The target is Immunity protein 63 domain-containing protein.

Target sequence: MIVPGRPLDAKSSELQAEINRVAAQLGIRPMTVGLLTNDGLNVYVDDAGLYHFTFYERGQLGFDRAGSLDDALYWYFEDRVADDAAAWSDRKQRFQYEYDELSRFNPEWAKRRVRELAANFRRRRPDEPNPEGISLLPDIGEPL

Starting minibinder sequence: GKINLTPEEKAEVIKRVKKLSSDEAYEKARAILDDEDGDFDELIEVIREKNPNLADYIKDDYG

Predicted starting complex, target first:
Amino acid sequence: MIVPGRPLDAKSSELQAEINRVAAQLGIRPMTVGLLTNDGLNVYVDDAGLYHFTFYERGQLGFDRAGSLDDALYWYFEDRVADDAAAWSDRKQRFQYEYDELSRFNPEWAKRRVRELAANFRRRRPDEPNPEGISLLPDIGEPL
Amino acid sequence: GKINLTPEEKAEVIKRVKKLSSDEAYEKARAILDDEDGDFDELIEVIREKNPNLADYIKDDYG
Repeated sequence: MIVPGRPLDAKSSELQAEINRVAAQLGIRPMTVGLLTNDGLNVYVDDAGLYHFTFYERGQLGFDRAGSLDDALYWYFEDRVADDAAAWSDRKQRFQYEYDELSRFNPEWAKRRVRELAANFRRRRPDEPNPEGISLLPDIGEPL
Repeated sequence: GKINLTPEEKAEVIKRVKKLSSDEAYEKARAILDDEDGDFDELIEVIREKNPNLADYIKDDYG
């Protein structure tokens, strides 16, 4: 049984349209916009106009990433691309796959992901001058 | 070795392990992640039993 709902507000409708557009390009079922669950992922815009990508686990907040529309779309796409990237057993090929897929939507997203990975690898191994993984990342034209 | 994850990294790992669709594997992984003496290699082997590629992905990015 389907229960009728109220229409999304203008910003939420716009966010849903952007998520639908990207999901169609990826050939996947889009996430529904809204703060709809306390056990899983949500993507929504709050009353202050900040966009959120959140994960709740059994009612407890796991993470809440808040930012611009571009940020929210990046977080959504990166999550979906990372799920697909897990099919690759070779680490260098996995990084290249993520880079290439993110580049199809926004080359700056692909560079952002590489920067984030490099920063994480360095943070986890601060005493290593060249942590494993840095050399396997795609070349983005700047030092990592 | 000992798990070295920020709270956000821990939540990200939990999110990915939850996608395994096995309550037993999820609960085992959570127990290891919640233990302040939790062992990263043990976590990886719990994941590997259900999804070897995800185990390698988590090992590579969070190990």

Every structure and effect described here is a model's prediction, and none has been tested in the laboratory.

We begin with three swaps in the binder: Ile14→Tyr, Asn53→Ile and Tyr62→Lys. Ile14, in helix 1, rests on the target's Phe55 and Glu57. In helix 4, Asn53 hydrogen-bonds to the backbone of target Ala87, and Tyr62 lies against target Arg124. The combination is predicted to weaken binding. Tyr14 finds no steady partner, Ile53 keeps contact but loses the hydrogen bond, and Lys62 puts a positive charge beside Arg124. Any of these could be responsible.

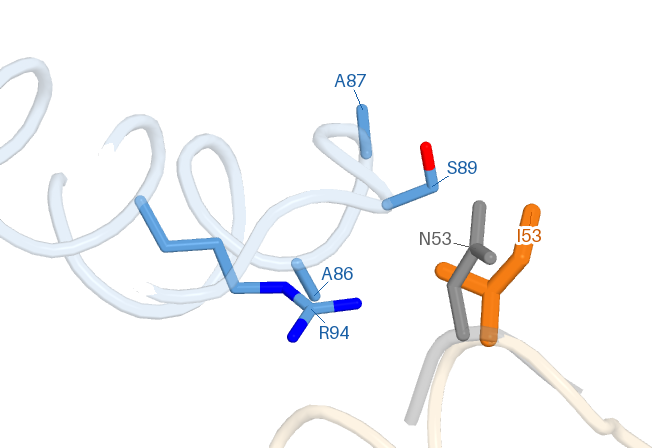
Asn53→Ile near target Ala86, Ala87, Ser89 and Arg94, with the old side chain gray, the new one orange and target residues blue. Dashes in these pictures mark polar contacts in a single prediction; the text counts only contacts that most of the models share.

Back on the starting design, we try Glu9→Tyr, Ile14→Leu and Glu27→Pro. Glu9, in helix 1, forms salt bridges with target Arg123 and Arg124, Ile14 sits on Phe55 and Glu57, and Glu27, in helix 2, pairs with Arg58. This variant is expected to be a weaker binder. The salt bridges vanish and Leu14 only grazes Glu57. Proline may also strain the helix, so the cost could have several sources.

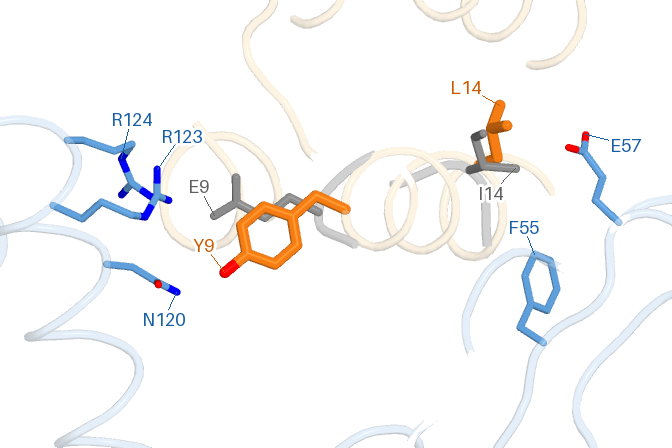
Glu9→Tyr and Ile14→Leu with target Phe55, Glu57, Asn120, Arg123 and Arg124.

The next step, Glu27→Ser, changes only the partner of target Arg58. Predicted affinity stays about the same. Ser27 makes no lasting contact, which suggests that this salt bridge is worth little, as is common when water competes for the charges. The starting design remains the running best.

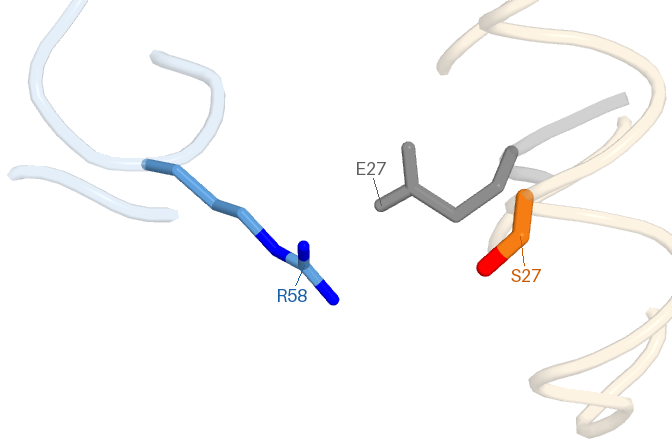
Glu27→Ser beside target Arg58.

Now take Asp56→Trp, in helix 4, where the aspartate just brushes target Arg94. The swap is predicted to destabilize the complex severely. The binder can no longer be placed with confidence, so there are no new contacts to interpret. A large indole ring may simply not fit here.

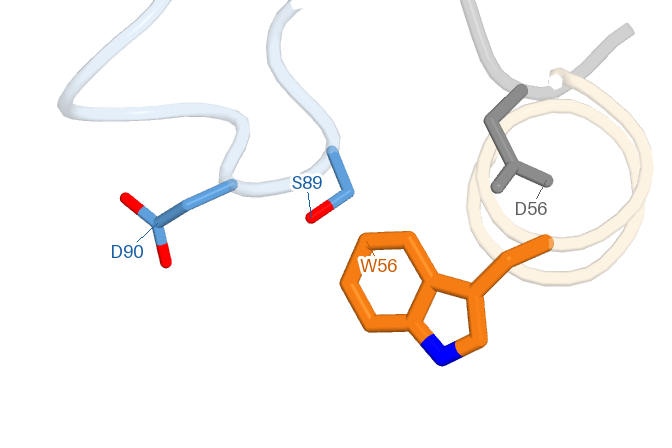
Asp56→Trp near target Ser89 and Asp90, with the variant laid onto the earlier design's pose.

With Tyr26→Phe we remove a hydroxyl from helix 2. The tyrosine hydrogen-bonds to target Glu57 and leans on Glu57 and Arg58. Binding is predicted to be essentially unchanged, and the swap is not kept. Phe26 touches those residues only lightly, so the hydrogen bond appears dispensable, at least while a ring remains.

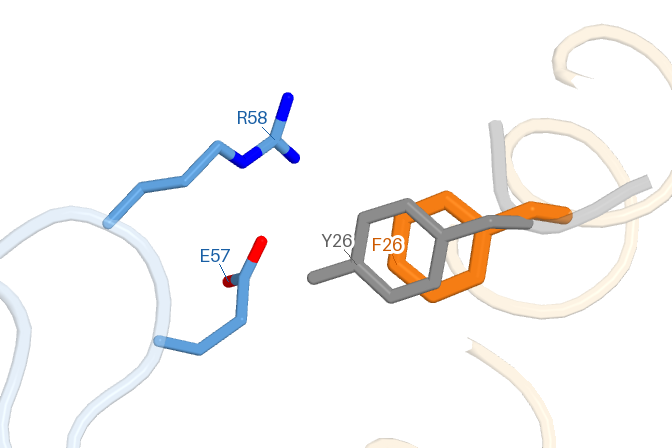
Tyr26→Phe beside target Glu57 and Arg58.

Next come Glu8→Arg, Lys19→Arg and Tyr26→Gln. In helix 1, Glu8 rests on target Phe63 and pairs with Arg65, while Lys19 bridges to Asp79 and Asp83. Tyr26 contacts Glu57 and Arg58, as we saw. Together the swaps are expected to reduce affinity. Arg8 still lies on Phe63 but now faces Arg65 with a like charge, Arg19 keeps Asp83 but loses Asp79, and Gln26 has no steady contact. The charge reversal is a plausible cause, though it is not isolated.

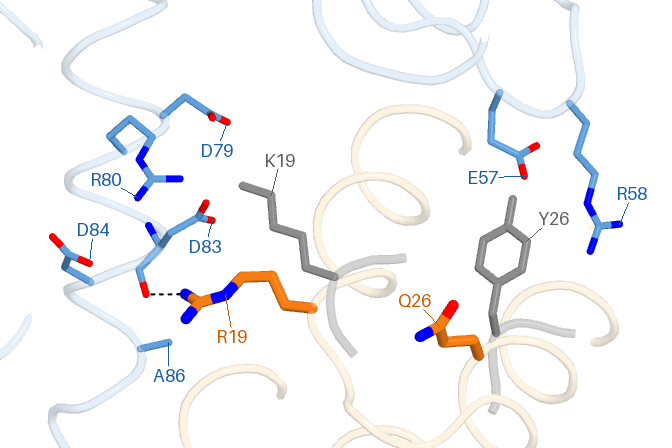
Lys19→Arg and Tyr26→Gln with target Glu57, Arg58, Asp79, Arg80, Asp83 and nearby residues.

Consider Asn53→Gly, which removes the side chain that touches target Ala87 and hydrogen-bonds to its backbone. This is predicted to stabilize the complex, and it becomes the running best. Gly53 itself merely skims Ala86. Elsewhere, binder Lys18 settles on target Phe55, and binder Gly63 gains a backbone hydrogen bond to target Arg125. Less bulk or more backbone freedom at the start of helix 4 may let the binder seat better, outweighing the lost hydrogen bond.

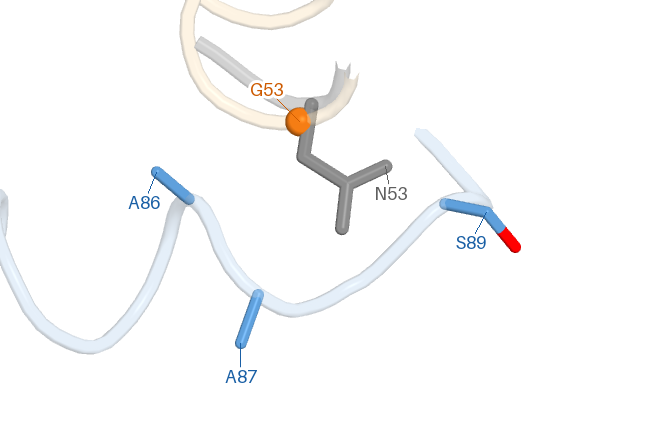
Asn53→Gly near target Ala86, Ala87 and Ser89.

On that new background we move one residue along, to Leu54→Lys. The leucine makes only glancing contact with target Ala86. We get what is expected to be a much weaker binder, with no reliable placement on the target. So slight a contact hardly explains the loss. Leu54 may support the binder's own core, or occupy a spot where a charge cannot stay hydrated.

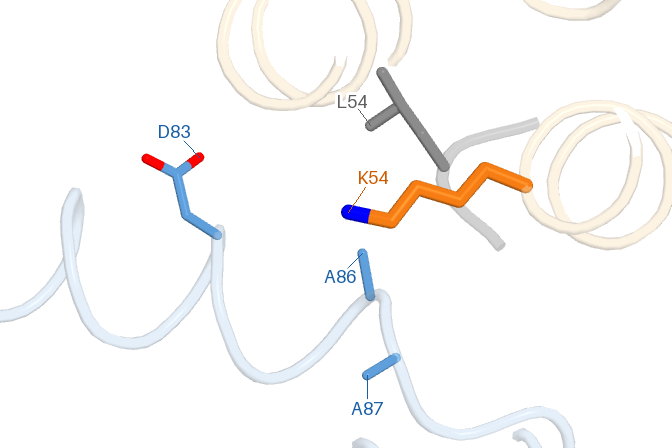
Leu54→Lys near target Asp83, Ala86 and Ala87, with the variant laid onto the earlier design's pose.

The following step combines Glu9→Asp, Asp56→Leu and Tyr57→Ala. Glu9 pairs with target Arg123 and Arg124, and Asp56 brushes Arg94. Tyr57, in helix 4, lies against Ala86 and Arg94 and hydrogen-bonds to Arg113. The set is predicted to weaken binding sharply. The shorter Asp9 scarcely reaches Arg123, Leu56 meets Ser89 and Arg91, and Ala57 retains only Arg94. Removing the tyrosine probably leaves a gap, but the other swaps may share the blame.

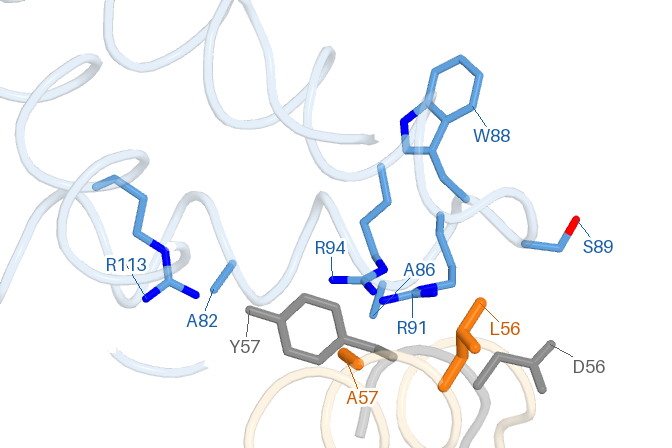
Tyr57→Ala and Asp56→Leu among target Ala82, Ala86, Trp88, Ser89, Arg91, Arg94 and Arg113.

Glu9→Lys, on its own, reverses the charge that pairs with target Arg123 and Arg124. Affinity is expected to fall. Lys9 holds no steady contact, and the binder's Gly63 loses its hydrogen bond to target Arg125. This arginine-rich patch seems to prefer an acidic partner to another positive charge.

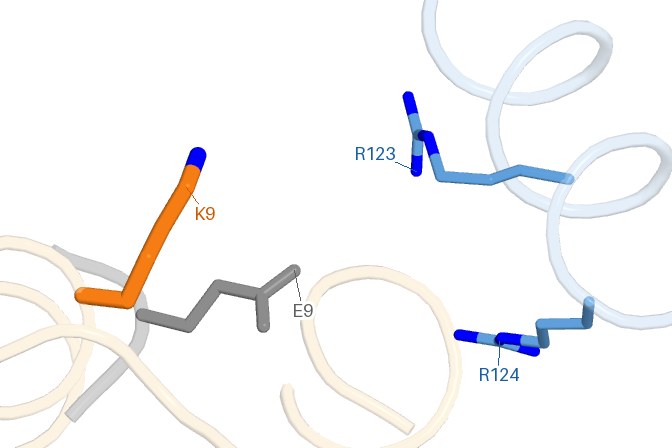
Glu9→Lys beside target Arg123 and Arg124.

We turn to Lys18→Ser, Tyr26→Phe and Asp61→Gly. Lys18, in helix 1, pairs with target Asp39 and rests on Phe55, and Tyr26 hydrogen-bonds to Glu57 and Arg58. Asp61, in helix 4, sits loosely among Arg91, Phe95, Leu117, Phe121 and Arg124. The prediction is a greatly destabilized complex. Ser18 loses its partners, Phe26 makes only light contact, and Gly61 forms a backbone hydrogen bond to Asn120. Since Tyr26→Phe was neutral earlier, suspicion falls on the lost lysine contacts or on a glycine that leaves space unfilled and may loosen the helix.

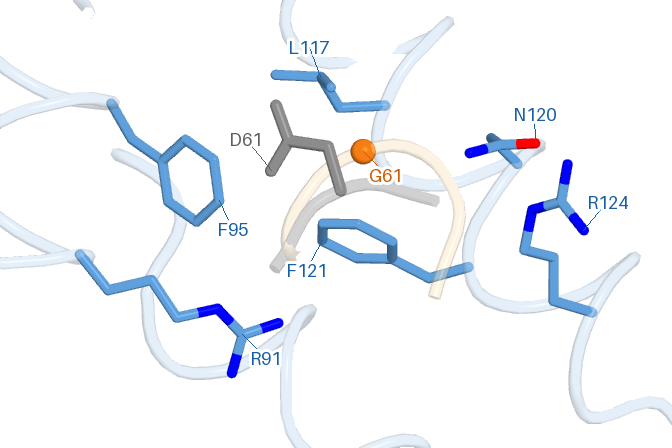
Asp61→Gly among target Arg91, Phe95, Leu117, Asn120, Phe121 and Arg124.

Leu54→Asn puts a neutral, polar side chain in place of the leucine that skims target Ala86. It is predicted to weaken binding drastically, and no dependable pose emerges. Charge alone is therefore unlikely to explain the lysine result. The simpler inference is that position 54 needs to be hydrophobic.

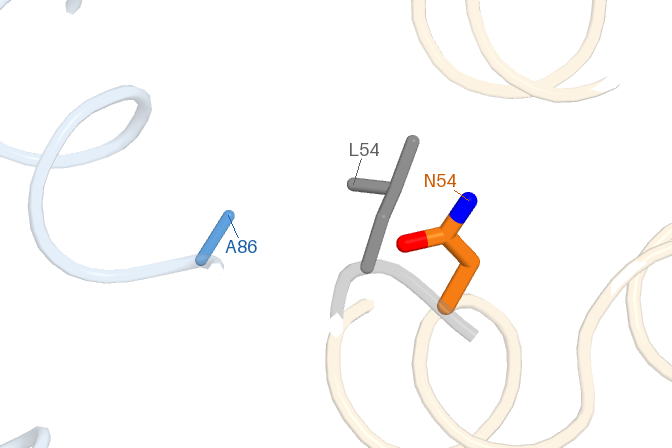
Leu54→Asn beside target Ala86.

Now we make Lys19→Arg, Lys50→Tyr and Asp61→Leu. Lys19 bridges to target Asp79 and Asp83, Lys50 in helix 3 has no steady target contact, and Asp61 lies loosely near Phe95, Leu117, Phe121 and the neighboring arginines. These swaps are expected to enhance affinity, and all three enter the running best. Arg19 preserves the salt bridges, Tyr50 stays off the target, and Leu61 makes a backbone hydrogen bond to Asn120. Binder Leu54 now rests on target Ala86, and binder Tyr57 on target Phe95.

Leucine plausibly suits those nonpolar surroundings better than aspartate, which is costly to pull out of water. The Asn120 bond is unlikely to be the whole story, since Gly61 made it too, and this step cannot credit any single swap.

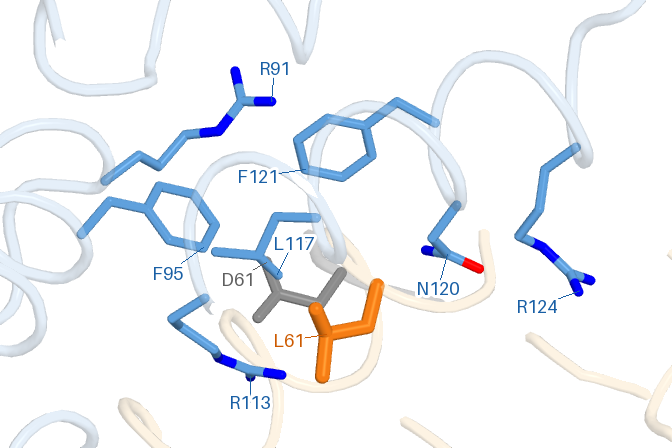
Asp61→Leu among target Arg91, Phe95, Arg113, Leu117, Asn120, Phe121 and Arg124.

At the start of helix 1 we try Pro7→Lys, where the proline just grazes target Gly62. The predicted stability of the complex hardly moves, so proline stays. Lys7 hydrogen-bonds to the backbone of the target's Leu61, but a flexible side chain at the rim probably gains little from such a bond.

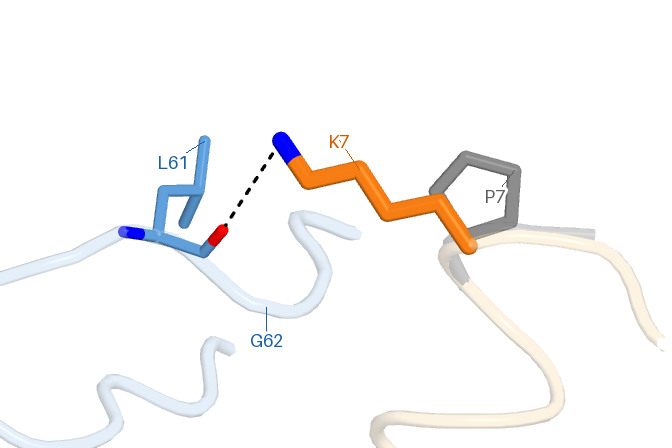
Pro7→Lys beside target Leu61 and Gly62.

Arg19→Lys restores the original residue opposite target Asp79 and Asp83, both of which the arginine engages. This is expected to be about as strong a binder, and the running best keeps arginine. Lysine makes the same salt bridges, so either positive side chain seems to serve. The earlier gain then probably came from Asp61→Leu, Lys50→Tyr or both.

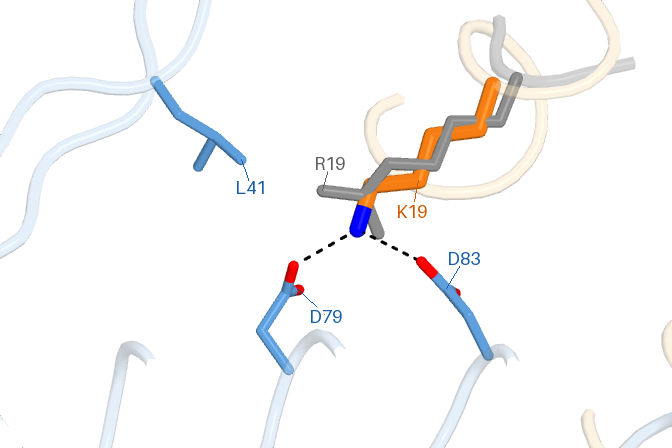
Arg19→Lys with target Leu41, Asp79 and Asp83.

Another step brings Glu12→Val, Leu54→Phe and Tyr62→Asp. Glu12, in helix 1, pairs with target Arg65 while lying near Asp79. Leu54 rests on Ala86, and Tyr62 on Arg124. The trio is predicted to destabilize the complex. Val12 trades its salt bridge for contact with Phe63, Phe54 reaches Asp83 as well as Ala86, and Asp62 pairs with Arg125. Meanwhile, binder Arg16 and Arg19 both let go of target Asp79. The new contacts apparently fail to repay those losses.

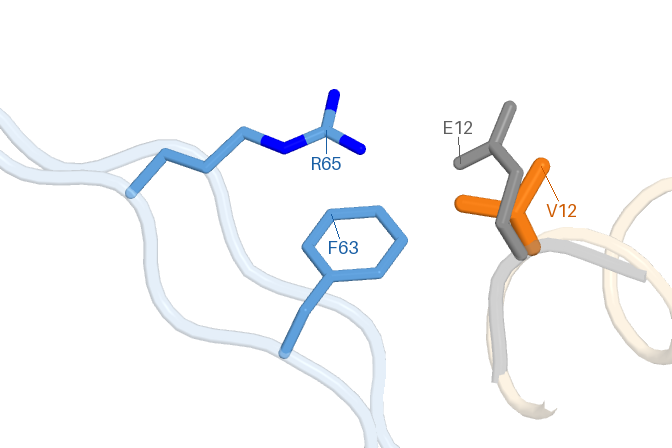
Glu12→Val beside target Phe63 and Arg65.

Within helix 1, we try Glu9→Asp, Ala11→Val and Glu12→Pro. Glu9 here pairs with target Arg124, Ala11 sits against Gly62, and Glu12 pairs with Arg65. A large drop in affinity is expected. Asp9 reaches both Arg123 and Arg124, and Val11 spreads onto Phe55 and Phe63. But Pro12 has no steady partner, and binder Glu8 loses target Phe63 and Arg65. A proline distorting the helix is a likely cause, although crowding by valine cannot be excluded.

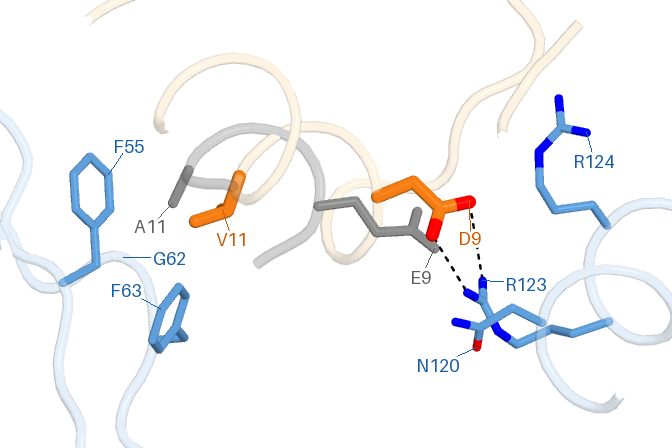
Ala11→Val and Glu9→Asp with target Phe55, Gly62, Phe63, Asn120, Arg123 and Arg124.

The best design overall carries Lys19→Arg, Lys50→Tyr, Asn53→Gly and Asp61→Leu. It is expected to be a much stronger binder than the starting design, and its interface is modelled with confidence.

Final sequence: GKINLTPEEKAEVIKRVKRLSSDEAYEKARAILDDEDGDFDELIEVIREYNPGLADYIKDLYG

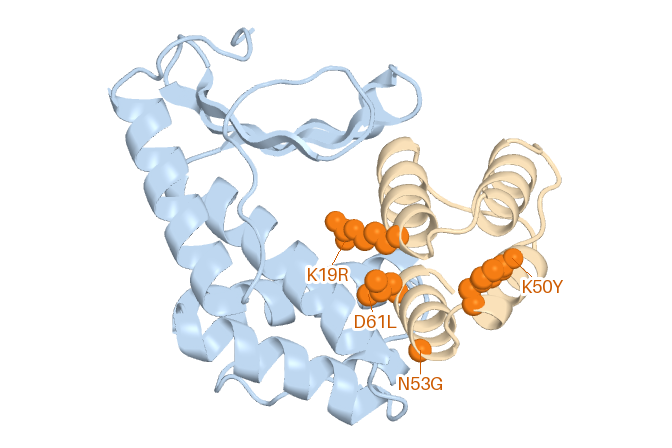
The whole final complex, with the target pale blue, the binder pale orange and the side chains that differ from the start as orange spheres.

So what does this target want? Along binder helix 1, the predictions favor matching its charges: acids at 8 and 12 for target Arg65, an acid at 9 for Arg124, and positive residues at 15, 16, 18 and 19 for Asp39, Asp79 and Asp83. Lysine or arginine will do at 19. Between these, binder Ala11 and Ile14 fit against target Gly62 and Phe55. Most of these positions were varied only in groups, or not at all, so their individual importance is uncertain.

In helix 4, the predictions favor glycine at 53, hydrophobic leucine at 54, and probably leucine at 61, near the target's nonpolar patch. The best design also keeps Tyr57 against target Arg94 and Phe95, Asp60 paired with Arg91 and Arg94, and Tyr62 on Arg124. Positions 7 and 27 seem more forgiving, and 26 accepts tyrosine or phenylalanine.

The predictions argue against polar residues at 54, tryptophan at 56 and a positive charge at 9. Less directly, they warn against proline within the helices, positive charges at 8 and 62 beside target arginines, and trimming away the side chains at 18, 57 and 61.